Minibinder variants against an HxlR-family transcriptional regulator

The starting design was a 90-residue minibinder that laid its second and third helices against an HxlR-family DNA-binding transcriptional regulator from Actinomycetes. All structures and effects on binding described here were computed, and none was measured.

Target sequence: MPHRELDVDSLRPYCPYYAAAMDMLGRRWAATVLRALLGGATRFSDIAGAVPGMTDKLLSQRLKDLEADGLVERSVQPTTPVRIEYRLTPKGAALGKVLLELNRWALEWVELPADR

Starting design: SKEEYEEAVRLTRRLASKLSDPLRKDFLELEAENIEVISARGQRSALRDQLEDLLMSAASAREEAGGDEEVRSAAEEVMSKARRLLAALQ

Modelled complex:
């Protein structure tokens, strides 16, 4: 395929690392679930409460997606009764810093609709 | 009132100062900034959402405090203030 590499006019900007990050964050509610965990939510019910309008089925799928991406870990606490917790991994926490900077940018540049 | 939201901001920053996890501290600092900006802009629906978010964050900090009375007390002050402000918005 060396011949195809030479047609500069047909090239388009693309970064596979950037695209992969956007795929992780771009699933509906994914970034919002991460933000809830960043704020200290650990139980499924607490995360669900932080995102009104997200169904339990979708939250369950998002948590599985985030686990598969290495951003979230699920743990079983040896308590009575047993407690399931979700927490950010080091990889997820590092991404969380990016989300905080996004929030700071939004405070400066985003204008919300007027409300009553 | 404006003074009530300024107090909520101060209490939230005080709670942040007592946590050891830098990311949790930064999150609470950002929540304080959110309330400060949103209250100054008079955006009631967004302010209600941010106060609920703060209430949840402070409750999590209290639960994780264990024997750290300073964290627990600071978190309880934030929670009390957030609840009062939410009630006043209704």

On binder helix 2, Leu23, Phe27, Leu30 and Val37 covered a largely nonpolar stretch that included target Leu38, Leu100 and Leu107. On helix 3, Met56 and Ser60 lay near target Ala50 and Gly40, flanked by salt bridges from binder Asp53 and Glu63 to target arginines. This design served as the first lead.

Ser57 to His, on helix 3, was predicted to be tolerated, leaving the lead unchanged. Serine had only grazed target Gly39, whereas histidine rested against Ala36 and Gly39 and hydrogen-bonded to the latter's backbone. The added contacts brought no clear benefit.

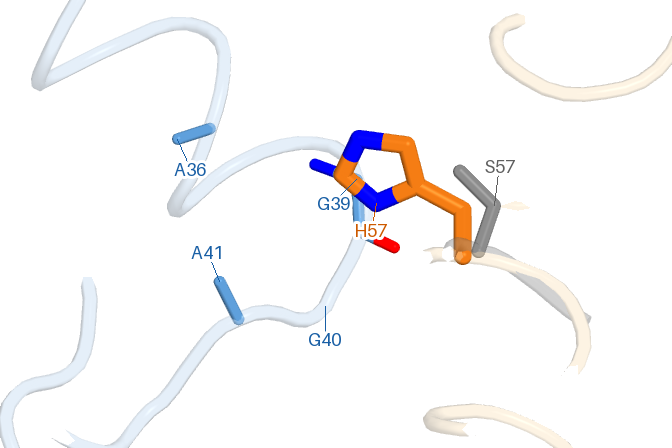
Ser57 to His near target Ala36 and Gly39, with the old side chain gray, the new one orange and target residues blue. Here and below, any dashes link polar atoms that lie close in one sampled model; the text goes by what most predictions agree on, which may be fewer bonds.

Ser45 to Arg, at the start of helix 3, was also predicted to be tolerated and was not kept. A backbone hydrogen bond to target Asp115 gave way to a glancing contact, suggesting that this bond mattered little.

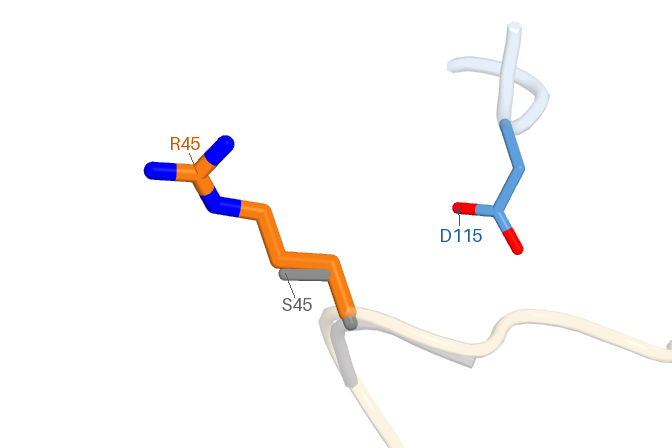
Ser45 to Arg beside target Asp115.

Glu33 to Phe, on helix 2, was predicted to be severely damaging. Glutamate had leaned on target Leu107, but the variant could not be placed reliably on the target. The ring may have been too bulky, though there were no trustworthy contacts to show it.

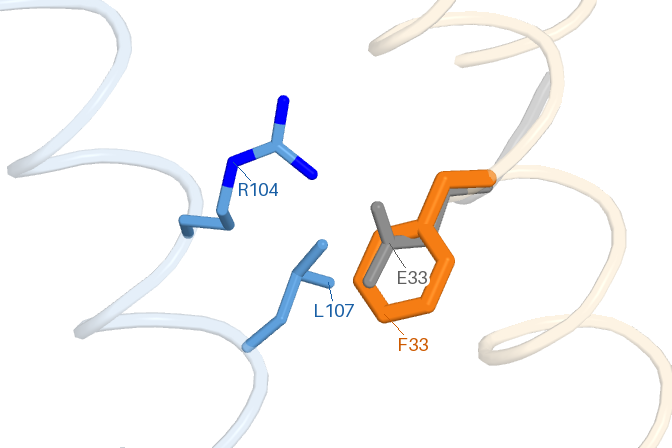
Glu33 to Phe with target Arg104 and Leu107.

For Leu30 to Trp, the predicted effect was likewise severely damaging. Leucine had sat against target Leu100 and Asn103, and with tryptophan no dependable binding arrangement emerged. The middle of helix 2 probably lacked room for so large a side chain.

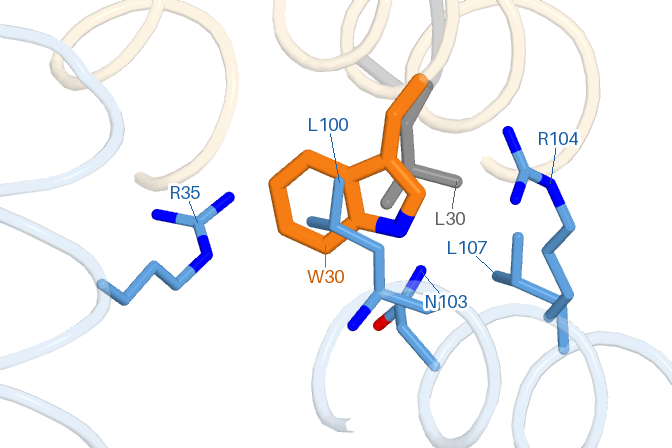
Leu30 to Trp among target Leu100, Asn103 and Arg104.

Changing Leu23 to Asp was predicted to be damaging. Leucine had touched target Leu38, Ala93 and Lys97, while aspartate reached only Lys97. A short, charged side chain was presumably poor cover for this nonpolar patch.

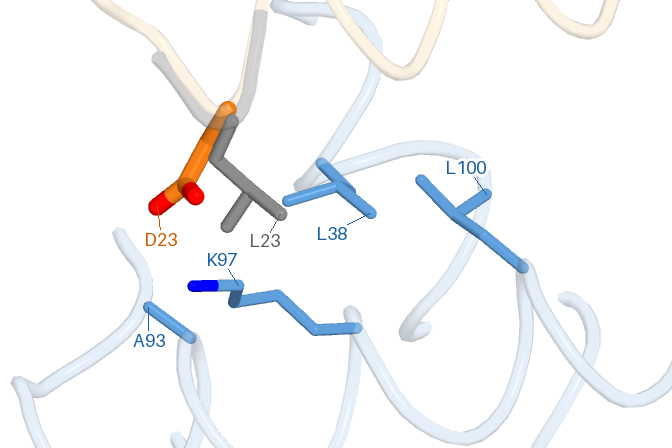
Leu23 to Asp with target Leu38, Ala93 and Lys97.

Ser60 to Phe was predicted to be advantageous, and this variant became the current lead. Serine's hydrogen bond to the backbone of target Gly40 disappeared, but the ring spread across Gly40, Ala41 and Asp46, and that broader packing probably outweighed the loss. Elsewhere, binder Arg24 and Ser57 gained contacts with target Gly39, and binder Glu31 paired with target Arg35, which may also have helped. Binder Phe27 and Met56 lost touch with target Leu100 and Asp46, respectively.

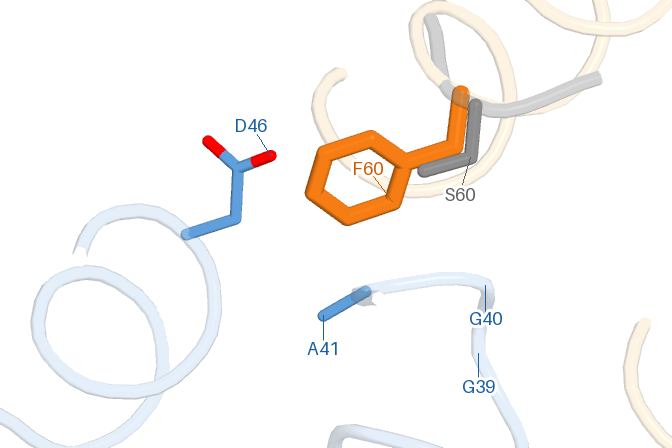
Ser60 to Phe beside target Gly40, Ala41 and Asp46.

Met56 to Arg, added to the Phe60 design, was predicted to be advantageous and was carried forward. Both side chains lay against target Ala50, and arginine formed no salt bridge, so the contacts did not explain the gain.

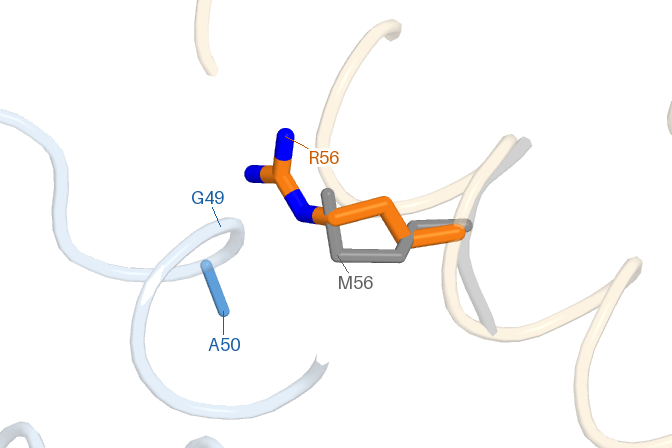
Met56 to Arg near target Gly49 and Ala50.

With Leu30 to Val, the predicted effect was again advantageous, and the mutation joined Phe60 and Arg56 in the current lead. Leucine by then touched target Leu100, Asn103 and Arg104, and valine kept the same partners. Taken with the tryptophan result, this suggested a tight site where a smaller nonpolar residue fitted more easily.

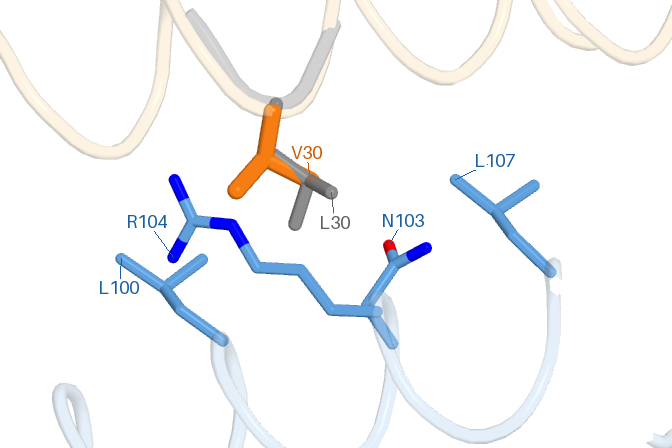
Leu30 to Val among target Leu100, Asn103 and Arg104.

Phe27 to Met, on helix 2, was predicted to be damaging. In the current lead the ring met target Arg35, Leu38, Gly39 and, once more, Leu100. Methionine reached them all, but binder Ser57 lost its hydrogen bond to the target's Gly39 backbone. A flexible chain may have supported this region less well than a flat, rigid ring.

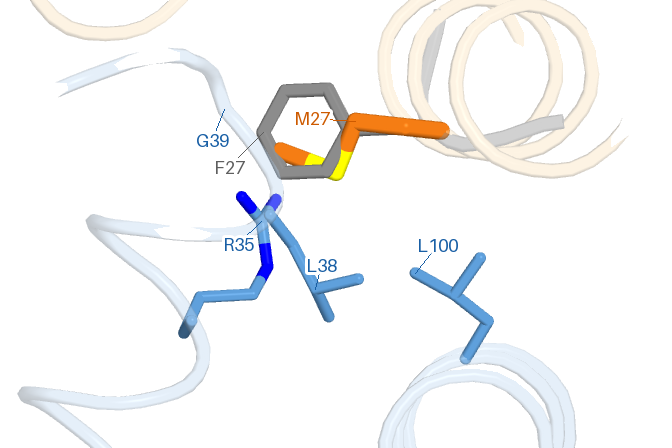
Phe27 to Met with target Arg35, Leu38, Gly39 and Leu100.

Arg41 to Glu, a charge reversal at the end of helix 2, was predicted to be tolerated and was not adopted. Arginine had hydrogen-bonded to the backbone of target Leu107, while glutamate found no lasting partner. A new hydrogen bond from binder Ser45 to target Asp115 may have compensated, or the original bond may have counted for little.

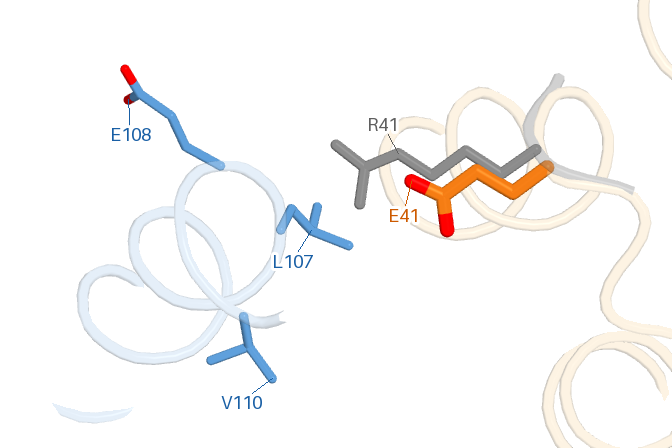
Arg41 to Glu near target Leu107, Glu108 and Val110.

The Phe27 to Arg mutation was predicted to be damaging. Arginine kept the ring's neighbors and hydrogen-bonded to the backbone of target Arg35, but also brought a positive charge close to that residue's own. Binder Glu31 lost its salt bridge to target Arg35, and binder Ser57 its bond to target Gly39. Repulsion probably contributed, although the methionine result suggested that losing the ring was costly in itself.

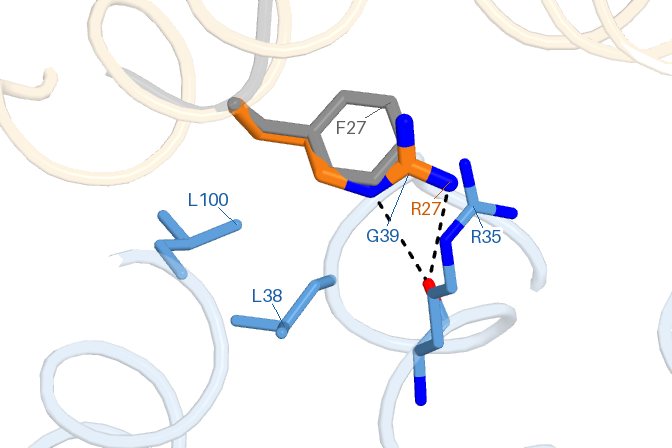
Phe27 to Arg with target Arg35, Leu38, Gly39 and Leu100.

Arg44 to Lys, early in helix 3, was predicted to be tolerated, and the current lead stood. Packing against target Asp115 was lost, but the hydrogen bond to it survived, as might be expected of a bond made by the binder's backbone.

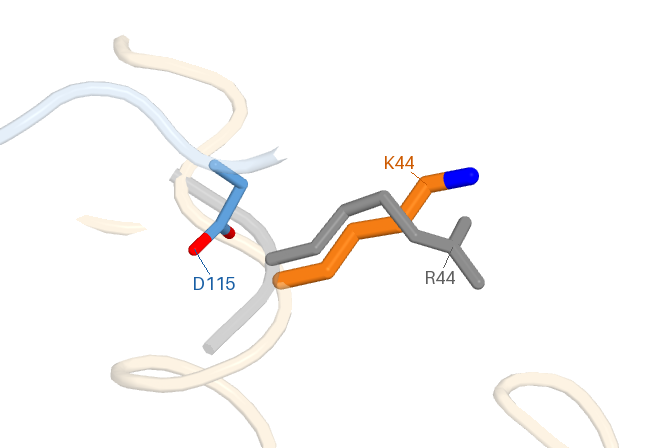
Arg44 to Lys beside target Asp115.

Mutating Glu33 to Asn was predicted to be damaging. In the current lead, glutamate lay along target Arg104 and formed a salt bridge with it. The shorter, neutral asparagine only skimmed target Arg104 and Leu107, making the lost charge pair a likely cause.

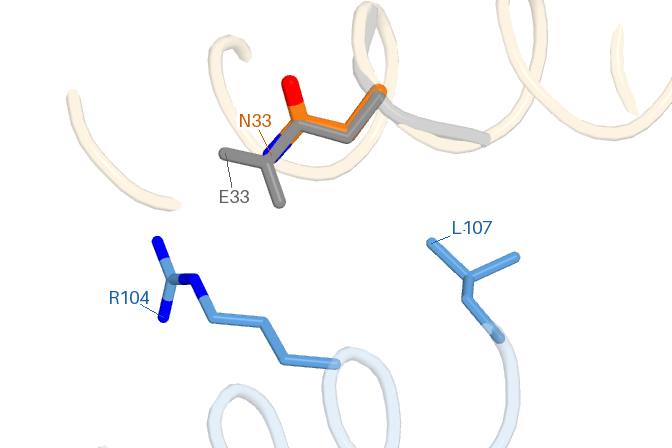
Glu33 to Asn with target Arg104 and Leu107.

Leu23 to Tyr was predicted to be tolerated and was not retained. Tyrosine preserved the contacts with target Leu38, Ala93 and Lys97 and added Ala94. Set beside the aspartate variant, this implied that covering the patch mattered, while extra bulk added little.

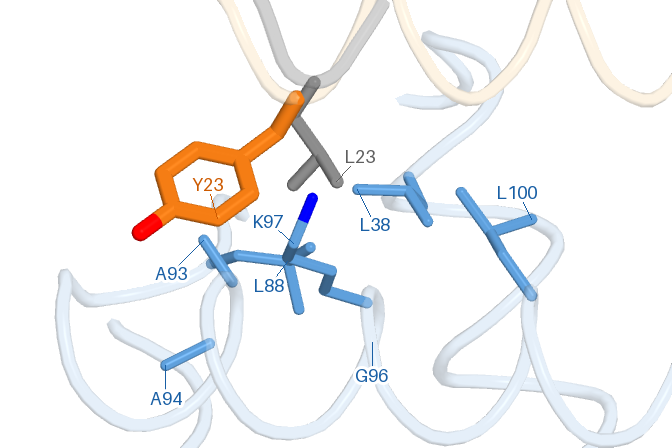
Leu23 to Tyr among target Leu38, Ala93, Ala94 and Lys97.

Arg41 to Lys left the current lead in place, being predicted to be tolerated. The hydrogen bond to the backbone of target Leu107 was replaced by faint contacts with Leu107, Val110 and Glu111. As with glutamate, the bond appeared dispensable.

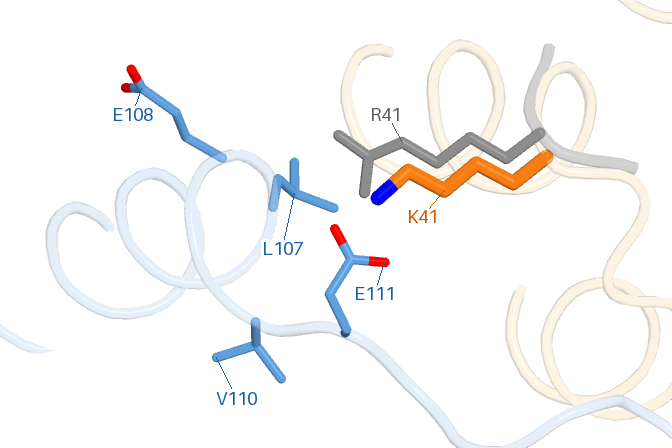
Arg41 to Lys near target Leu107, Val110 and Glu111.

Arg56 to Met, a return to the starting residue, was predicted to be tolerated, and arginine stayed. Methionine touched target Gly49 as well as Ala50, arginine's partner. The earlier advantage of arginine was not evident with Val30 present, so it may have been marginal or dependent on context.

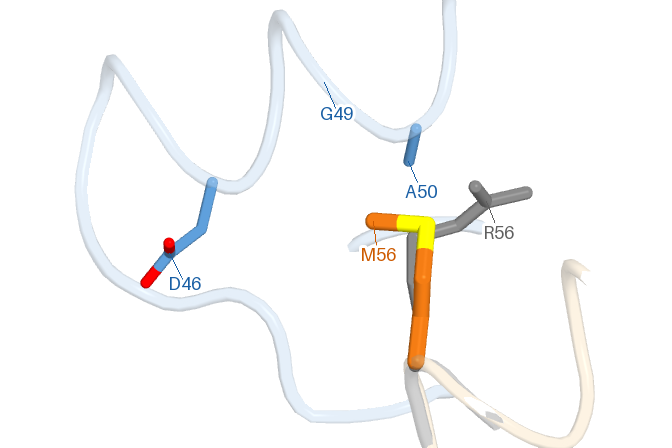
Arg56 to Met near target Asp46, Gly49 and Ala50.

The best design overall combined Ser60 to Phe, Met56 to Arg and Leu30 to Val. Together these were predicted to be strongly advantageous relative to the start, and the interface was modelled with confidence.

Final design: SKEEYEEAVRLTRRLASKLSDPLRKDFLEVEAENIEVISARGQRSALRDQLEDLLRSAAFAREEAGGDEEVRSAAEEVMSKARRLLAALQ

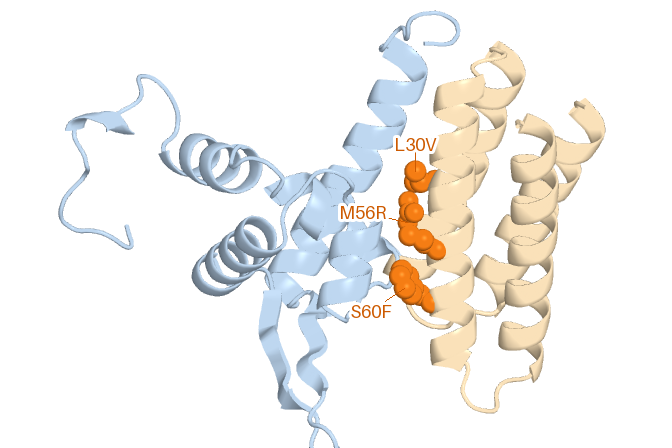
The final complex, with the target pale blue, the binder pale orange and the mutated side chains Val30, Arg56 and Phe60 as orange spheres.

Against this target, the predictions favored a nonpolar face on binder helix 2 with carefully sized side chains: leucine or tyrosine at 23, phenylalanine at 27 over target Leu38 and Gly39, and a compact valine at 30 against target Leu100 and Asn103. On helix 3 they favored an aromatic ring at 60 over the target's Gly40 and Ala41 loop. Around this core, binder acids paired with target arginines: Asp26 and Glu33 with Arg104, Glu31 and Asp53 with Arg35, and Glu63 with Arg43, although only Glu33 was tested by mutation. Binder positions 41, 44, 45 and 57 accepted the replacements tried, and the preference for arginine at 56 was uncertain. The changes to avoid, by these predictions, were large rings at 30 or 33 above all, followed by loss of the acid at 33, loss of the ring at 27, and a short, charged residue at 23.